The target is a ricin B lectin domain-containing protein from Rhizopogon, possibly a single domain of it.

Target sequence: MSEFPEEKAYYIQNSKETSRIASVYVSKGKPFYAQPKSDNFFQKFNLKYIDKSKGLCIITESITQDSAGLPFVQANAPVLGMQIPQEWTFKQTAIGHYSIGMFSNKIEYVWDLSRQSEDDHKIVIKPNTHQELQSWTFVESNL

Starting nanobody, numbered sequentially along the chain: EVQLVESGGGVVQPGGSLRLSCVASRISLKNHIVAWYRQTPGNQRDWLATIFSSGSTKYADSVKGRFTVSRDNAKNTVYLQMNSLRPEDTALYYCRDVNYNYWGQGTLVTVSS

In silico complex, binder last:
């Protein structure tokens, strides 16, 4: 039984705010947010592994085909829809729950659901502090 | 067998208009997400427009304001109305039923000047 999700289309659900899933309003150059399910957003993501045994993956929006990426690597950098793919490493935070991250200068940065008022549920990267807002589940999308 | 068939492509001068149709057989497009893409040789398919099951629509910036996607459930058809066409719109145009990941075979649009 694989410890990482299969290569399918998923909603990427926040582990703490479980009604909220990764969402992008306009694919290119716009930040990801965690929002409720809605036709106002693109919210279905395909996984394509570079190395599944290590959880190394590209995350691509199913309709626009833009990938989850970064403009730069520092705390609070937004996750964006980008044409050039970013490699993300999944690590289990609990059974069926994962951090989504990468290393830069020996710091692990992970997807973090921002709770700052000016960011209004924006998905950013931050140093891994093992918080539940930094944990996600992959919920199979049939539609 | 299931088919999506695009039609309505052709040769048009810059500034002209075309309406593309995507007709499905053996499946219903009602309540499905349907999207339009285009492709030039040697490149990946570019997403252009989506009509969601709710009837909501979204457009790529390159076509917003010029292209309109619509649905006619009685005819099991999704349309792409293309106005103010430019030479860079020359491409093979595809429709896709996103729910089942079915693609049409494409219809060629040539905008010549």
């Amino acid at each position: 039984m694989s410890e990482f999700p299969e290569e399918k289309a998923y909603y990427i659900q926040n582990s703490k705010e479980t009604s909220r899933i990764a969402s992008v309003y306009v694919s290119k150059g716009k930040p990801f947010y965690a929002q409720p399910k809605s036709d106002n957003f693109f919210q279905k993501f395909n996984l394509k592994y570079i190395d599944k045994s290590k959880g190394l993956c590209i995350i691509t929006e199913s309709i626009t085909q833009d990938s989850a990426g970064l403009p730069f690597v520092q705390a609070n950098a937004p996750v964006l829809g980008m044409q050039i793919p970013q490699e993300w490493t999944f690590k289990q935070t609990a059974i069926g729950h994962y951090s989504i991250g990468m290393f830069s200068n020996k710091i692990e940065y992970v997807w973090d659901l921002s709770r700052q008022s000016e960011d209004d549920h924006k998905i950013v990267i931050k140093p891994n502090t093992h918080q539940e807002l930094q944990s996600w589940t992959f919920v199979e999308s049939n539609l | 067998e299931v088919q999506l068939v695009e039609s309505g492509g052709g040769v048009v001068q810059p500034g002209g208009s075309l309406r593309l149709s995507c007709v499905a057989s053996r499946i219903s497009l009602k309540n499905h997400i349907v999207a339009w893409y285009r492709q030039t040789p040697g490149n990946q398919r570019d997403w252009l427009a989506t009509i969601f099951s709710s009837g909501s629509t979204k457009y790529a910036d390159s076509v917003k304001g010029r292209f309109t996607v619509s649905r006619d459930n009685a005819k099991n058809t999704v349309y792409l109305q293309m106005n103010s066409l430019r030479p860079e719109d020359t491409a093979l145009y595809y429709c896709r039923d996103v729910n089942y990941n079915y693609w049409g075979q494409g219809t060629l649009v040539t905008v010549s000047s």

All structures and changes in binding described here are computational predictions, not measurements.

Round 1 changes binder Thr50 to Val in CDR2, and predicted affinity increases. Threonine packs against target Ile63, while valine reaches both Ile63 and Phe42. Replacing a hydroxyl with a methyl at nearly constant size probably suits these nonpolar neighbors. This design becomes the template, the running best on which further substitutions are made.

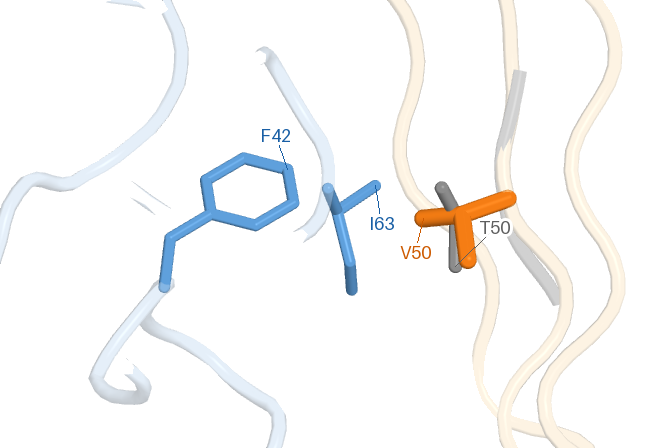
Thr50 to Val beside target Phe42 and Ile63, with the old side chain gray, the new one orange and target residues blue. These views use one predicted model apiece and draw its polar contacts as dashes; the description keeps to bonds found in a majority of the models.

Round 2 combines Ile33 to Leu in CDR1 with Asn99 to Leu in CDR3. The pair underperforms in silico and is dropped. Ile33 only grazes target Lys44 and Ile63, whereas Leu33 packs against Ile63. Both residues at position 99 contact target Leu143. These contacts do not explain the loss, and neither substitution is isolated.

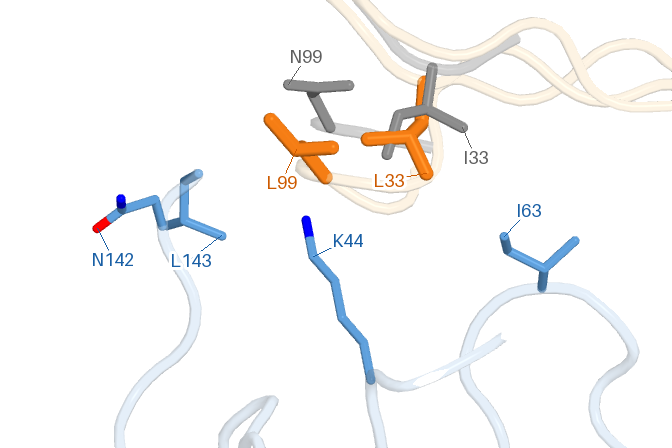
Ile33 to Leu and Asn99 to Leu, with target Lys44, Ile63, Asn142 and Leu143.

In round 3, Lys58 to Leu in CDR2 leaves predicted affinity about the same. Lysine hydrogen-bonds to the backbone of target Asn40 and lies against Asn40 and Phe42. Leucine loses the bond, keeps the packing and adds target Val26, while binder Asp61 gains contact with target Ser27. The polar loss and the added packing may cancel. The template keeps Lys58.

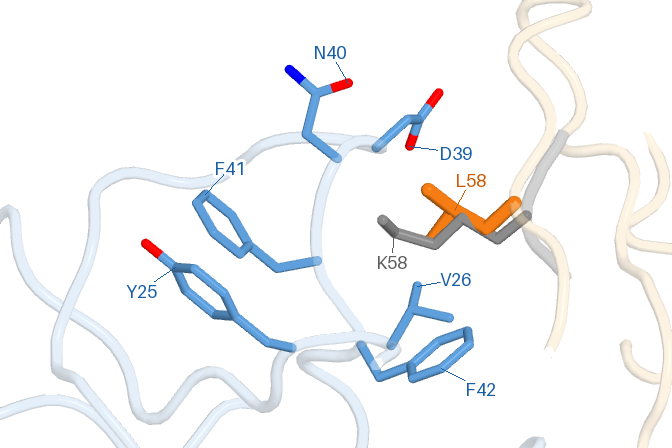
Lys58 to Leu, with nearby target residues including Val26, Asn40 and Phe42.

Round 4 substitutes Tyr59 to Leu in CDR2, with essentially no change in predicted affinity. Either side chain makes only marginal contact with target Val26, so the aromatic ring appears to add little to the interface. Tyr59 stays.

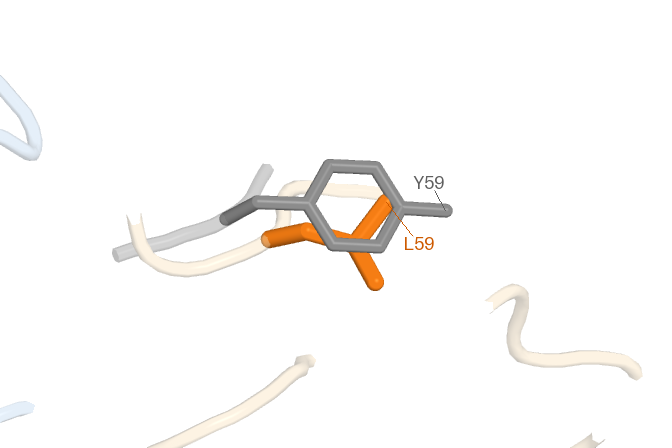
Tyr59 to Leu, with no target residue close enough to be drawn.

Round 5 pairs Val50 to Leu with Tyr59 to Thr, and predicted affinity decreases sharply. Val50 sits against target Phe42 and Ile63, and Tyr59 skims Val26, but the variant yields no reliable bound structure for comparison. The longer leucine may crowd the hydrophobic patch, although Thr59 could also be responsible. Neither is kept.

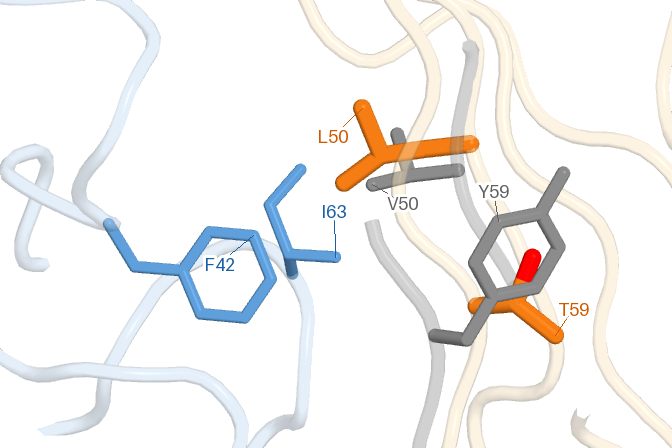
Val50 to Leu and Tyr59 to Thr, with target Phe42 and Ile63.

With Arg96 to Tyr in CDR3, the round 6 design underperforms by a wide margin in silico. Arginine hydrogen-bonds to the backbone of target Ser62, and with tyrosine the model cannot place the binder with confidence. A rigid ring is probably a poor replacement for a long, flexible hydrogen-bond donor. Arg96 is retained.

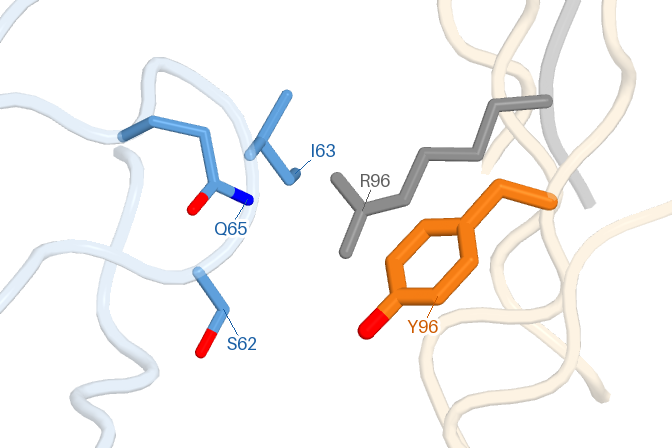
Arg96 to Tyr, with target Ser62, Ile63 and Gln65.

Round 7 makes Val50 to Leu together with Ser56 to Met in CDR2. Predicted affinity decreases steeply, and both are discarded. In the template, Val50 contacts target Phe42 and Ile63 and Ser56 contacts Asp39; the variant has no dependable binding geometry. Leu50 is shared with round 5, which strengthens the suspicion that it fits poorly, though neither round tests it alone.

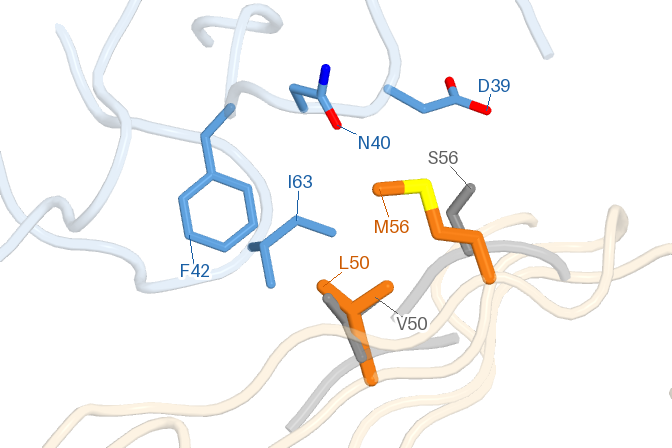
Val50 to Leu and Ser56 to Met, with target Asp39, Asn40, Phe42 and Ile63.

In round 8, Arg96 to Tyr and Asn99 to Ser bring a large decrease in predicted affinity and are not adopted. The original residues contact target Ser62 and Leu143, respectively, while the variant's placement is uncertain. Tyr96 alone has a similar effect, so little can be learned about Ser99 except that it offers no rescue.

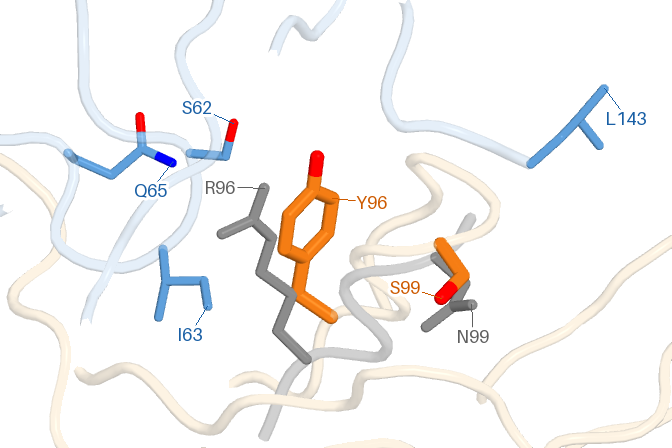
Arg96 to Tyr and Asn99 to Ser, with target Ser62, Ile63, Gln65 and Leu143.

Round 9 changes Arg96 to Thr, which underperforms severely in silico. Again, no credible complex emerges. Threonine is probably too short to replace the hydrogen bond to the backbone of target Ser62. Since a small polar residue and a large aromatic one fare alike, the position seems to depend on arginine's reach and donor groups, or perhaps its charge. The template is unchanged.

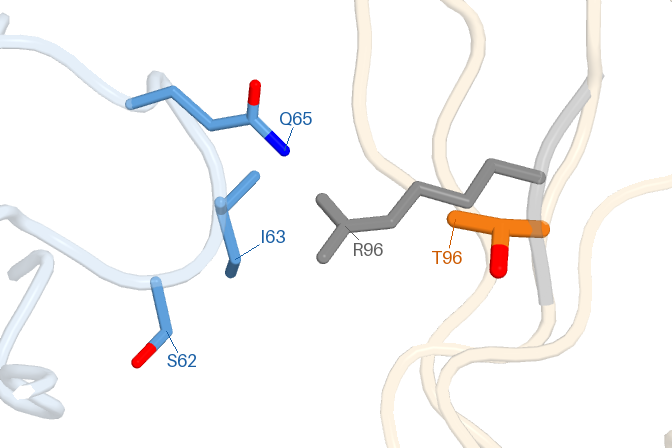
Arg96 to Thr, with target Ser62, Ile63 and Gln65.

Round 10 introduces Phe52 to Gln and Ser56 to Arg, both in CDR2, and the pair outperforms the template in silico. Phe52 packs against target Asp39, Phe42 and Ile63, which glutamine only brushes. Arg56 keeps serine's contact with Asp39 and adds a hydrogen bond to Asn40, and its positive charge plausibly complements the aspartate. Elsewhere, binder Lys58 bonds to the Asp39 backbone, Ile33 settles against Ile63, and Trp103 meets target Gln65. The gain cannot be assigned to either substitution alone, and both enter the template.

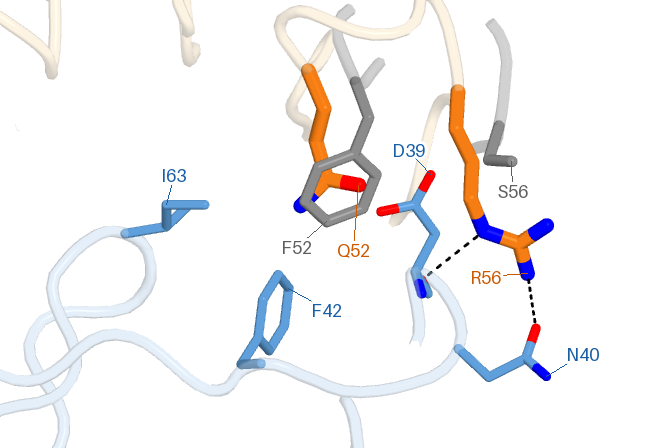
Phe52 to Gln and Ser56 to Arg, with target Asp39, Asn40, Phe42 and Ile63.

Round 11 combines Val50 to Thr with Arg56 to Ile. A large decrease in predicted affinity follows, and both are rejected. Thr50 keeps target Ile63 but loses Phe42, reversing the gain of round 1. Ile56 still touches Asp39 but has no charge and cannot make the hydrogen bond to Asn40. Both losses may contribute, in unknown proportions.

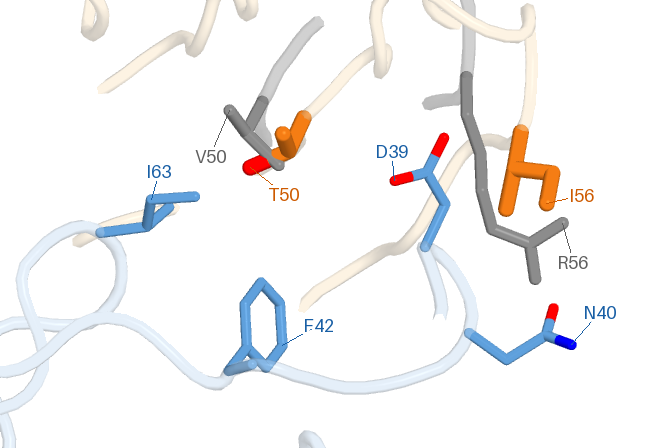
Val50 to Thr and Arg56 to Ile, with target Asp39, Asn40, Phe42 and Ile63.

Round 12 makes Lys58 to Leu, now alongside Gln52 and Arg56, and predicted affinity increases greatly. Leucine keeps lysine's packing against target Asn40 and Phe42 but gives up its Val26 contact and its hydrogen bond to the Asp39 backbone. Binder Gln52 now bonds to that backbone and packs against Asp39. This may explain the contrast with the neutral result of round 3: glutamine can take over the polar role, which phenylalanine could not, leaving position 58 free for a nonpolar side chain. Leu58 joins the template.

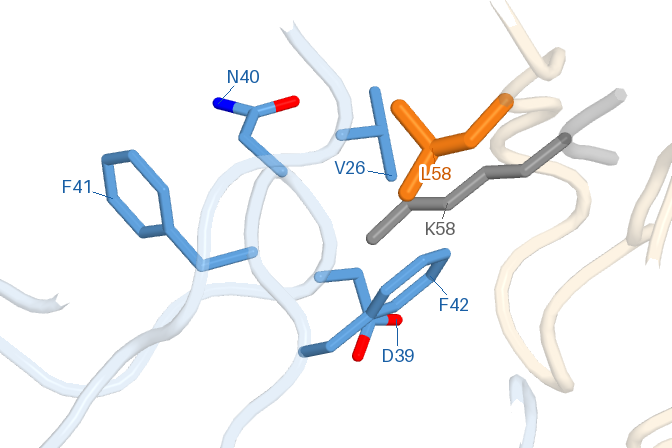
Lys58 to Leu, with nearby target residues including Asp39, Asn40 and Phe42.

Round 13 pairs Arg56 to Pro with Asn99 to Phe, and the design underperforms in silico. Proline stays against target Asp39 but loses the hydrogen bond to Asn40. Phe99 packs against target Leu143, which asparagine scarcely reaches in this template, and binder Val98 gains the same contact. The extra packing does not appear to make up for the loss of arginine, though Phe99 may itself be unfavorable. Neither is carried forward.

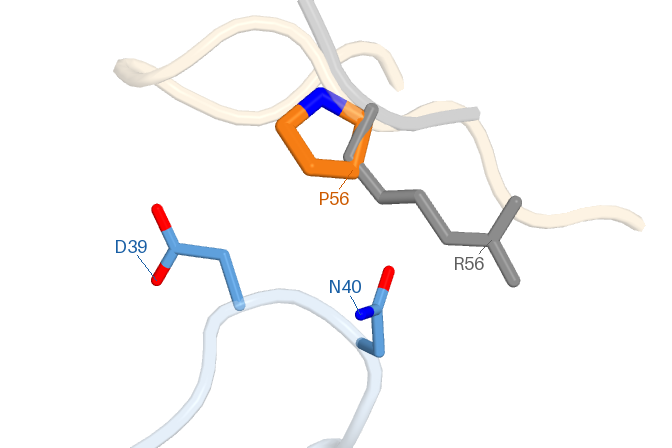
Arg56 to Pro, with target Asp39 and Asn40.

In round 14, Tyr59 to Pro decreases predicted affinity. Both residues have only a glancing contact with target Val26, but neighboring binder Leu58 loses its packing against Asn40. Since leucine was tolerated at position 59, the cost probably comes from proline constraining the backbone. Tyr59 remains.

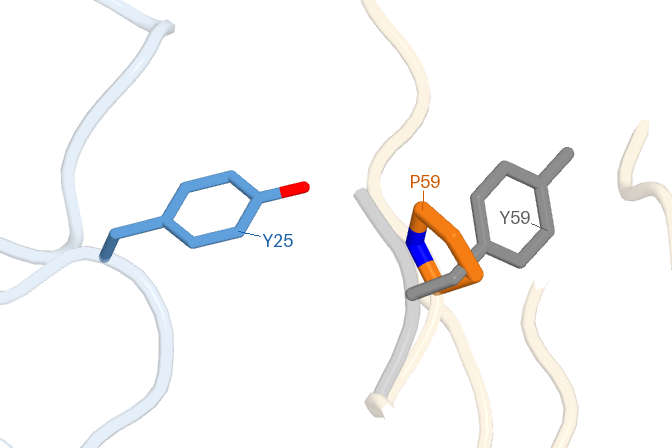
Tyr59 to Pro, with target Tyr25.

Round 15 changes Ile33 to Thr, and predicted affinity decreases. Isoleucine packs against target Ile63, whereas the smaller, more polar threonine hardly reaches it. A new hydrogen bond between binder Asp61 and target Ser27 apparently does not offset the lost hydrophobic contact. The template keeps Ile33.

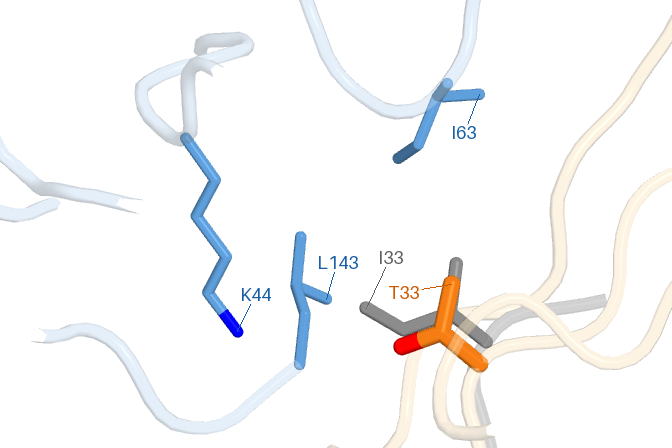
Ile33 to Thr, with target Lys44, Ile63 and Leu143.

Round 16 tests Asn99 to Leu alone, and it underperforms markedly in silico. Asparagine lightly touches target Leu143, while leucine lies against Asn142. This shift does not explain so large a loss, but the result suggests that Leu99 also contributed to the decrease in round 2. Asn99 is retained.

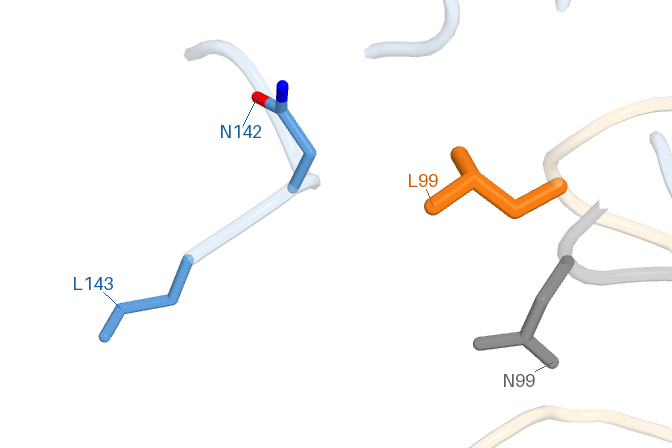
Asn99 to Leu, with target Asn142 and Leu143.

The best design overall is that of round 12, carrying Thr50 to Val, Phe52 to Gln, Ser56 to Arg and Lys58 to Leu. It far outperforms the starting nanobody in silico, and its interface is predicted with confidence.

Final sequence: EVQLVESGGGVVQPGGSLRLSCVASRISLKNHIVAWYRQTPGNQRDWLAVIQSSGRTLYADSVKGRFTVSRDNAKNTVYLQMNSLRPEDTALYYCRDVNYNYWGQGTLVTVSS

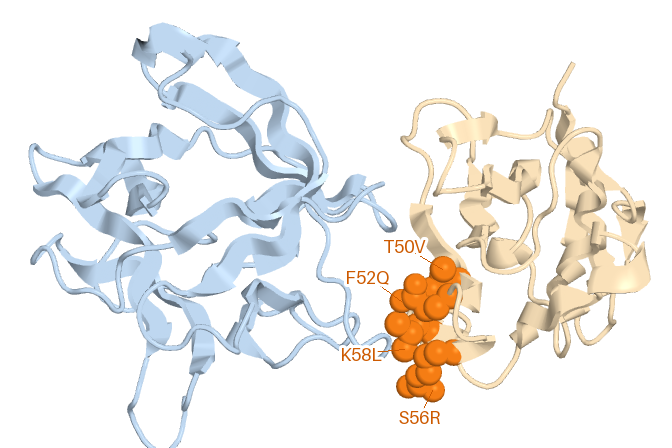
The final complex, with the target pale blue, the binder pale orange and side chains that differ from the start as orange spheres.

The predictions favor a binder that covers the hydrophobic patch at target Phe42 and Ile63 with well-fitted nonpolar side chains. Binder Val50 and framework Trp47 contact both residues, Ile33 and Val98 contact Ile63, and Leu58 contacts Phe42. Beside this patch, target Asp39 and Asn40 favor hydrogen-bond donors: Gln52 for the Asp39 backbone, Ser54 for Asp39 and Arg56 for Asn40. Leucine at 58 gives a predicted gain only in the template containing Gln52 and Arg56.

Arginine is favored at 96, where it bonds to the backbone of target Ser62. The binder's framework completes the modelled interface, with Tyr37 bonding to the Ile63 backbone, Asp46 bonding to Gln83 and Trp103 packing against Gln65, although these positions were not varied.

The predictions argue against replacing Arg96, and against threonine at 33 or 50, proline at 59 and leucine at 99. On the weaker evidence of paired substitutions, they also disfavor leucine at 50, nonpolar residues at 56 and phenylalanine at 99.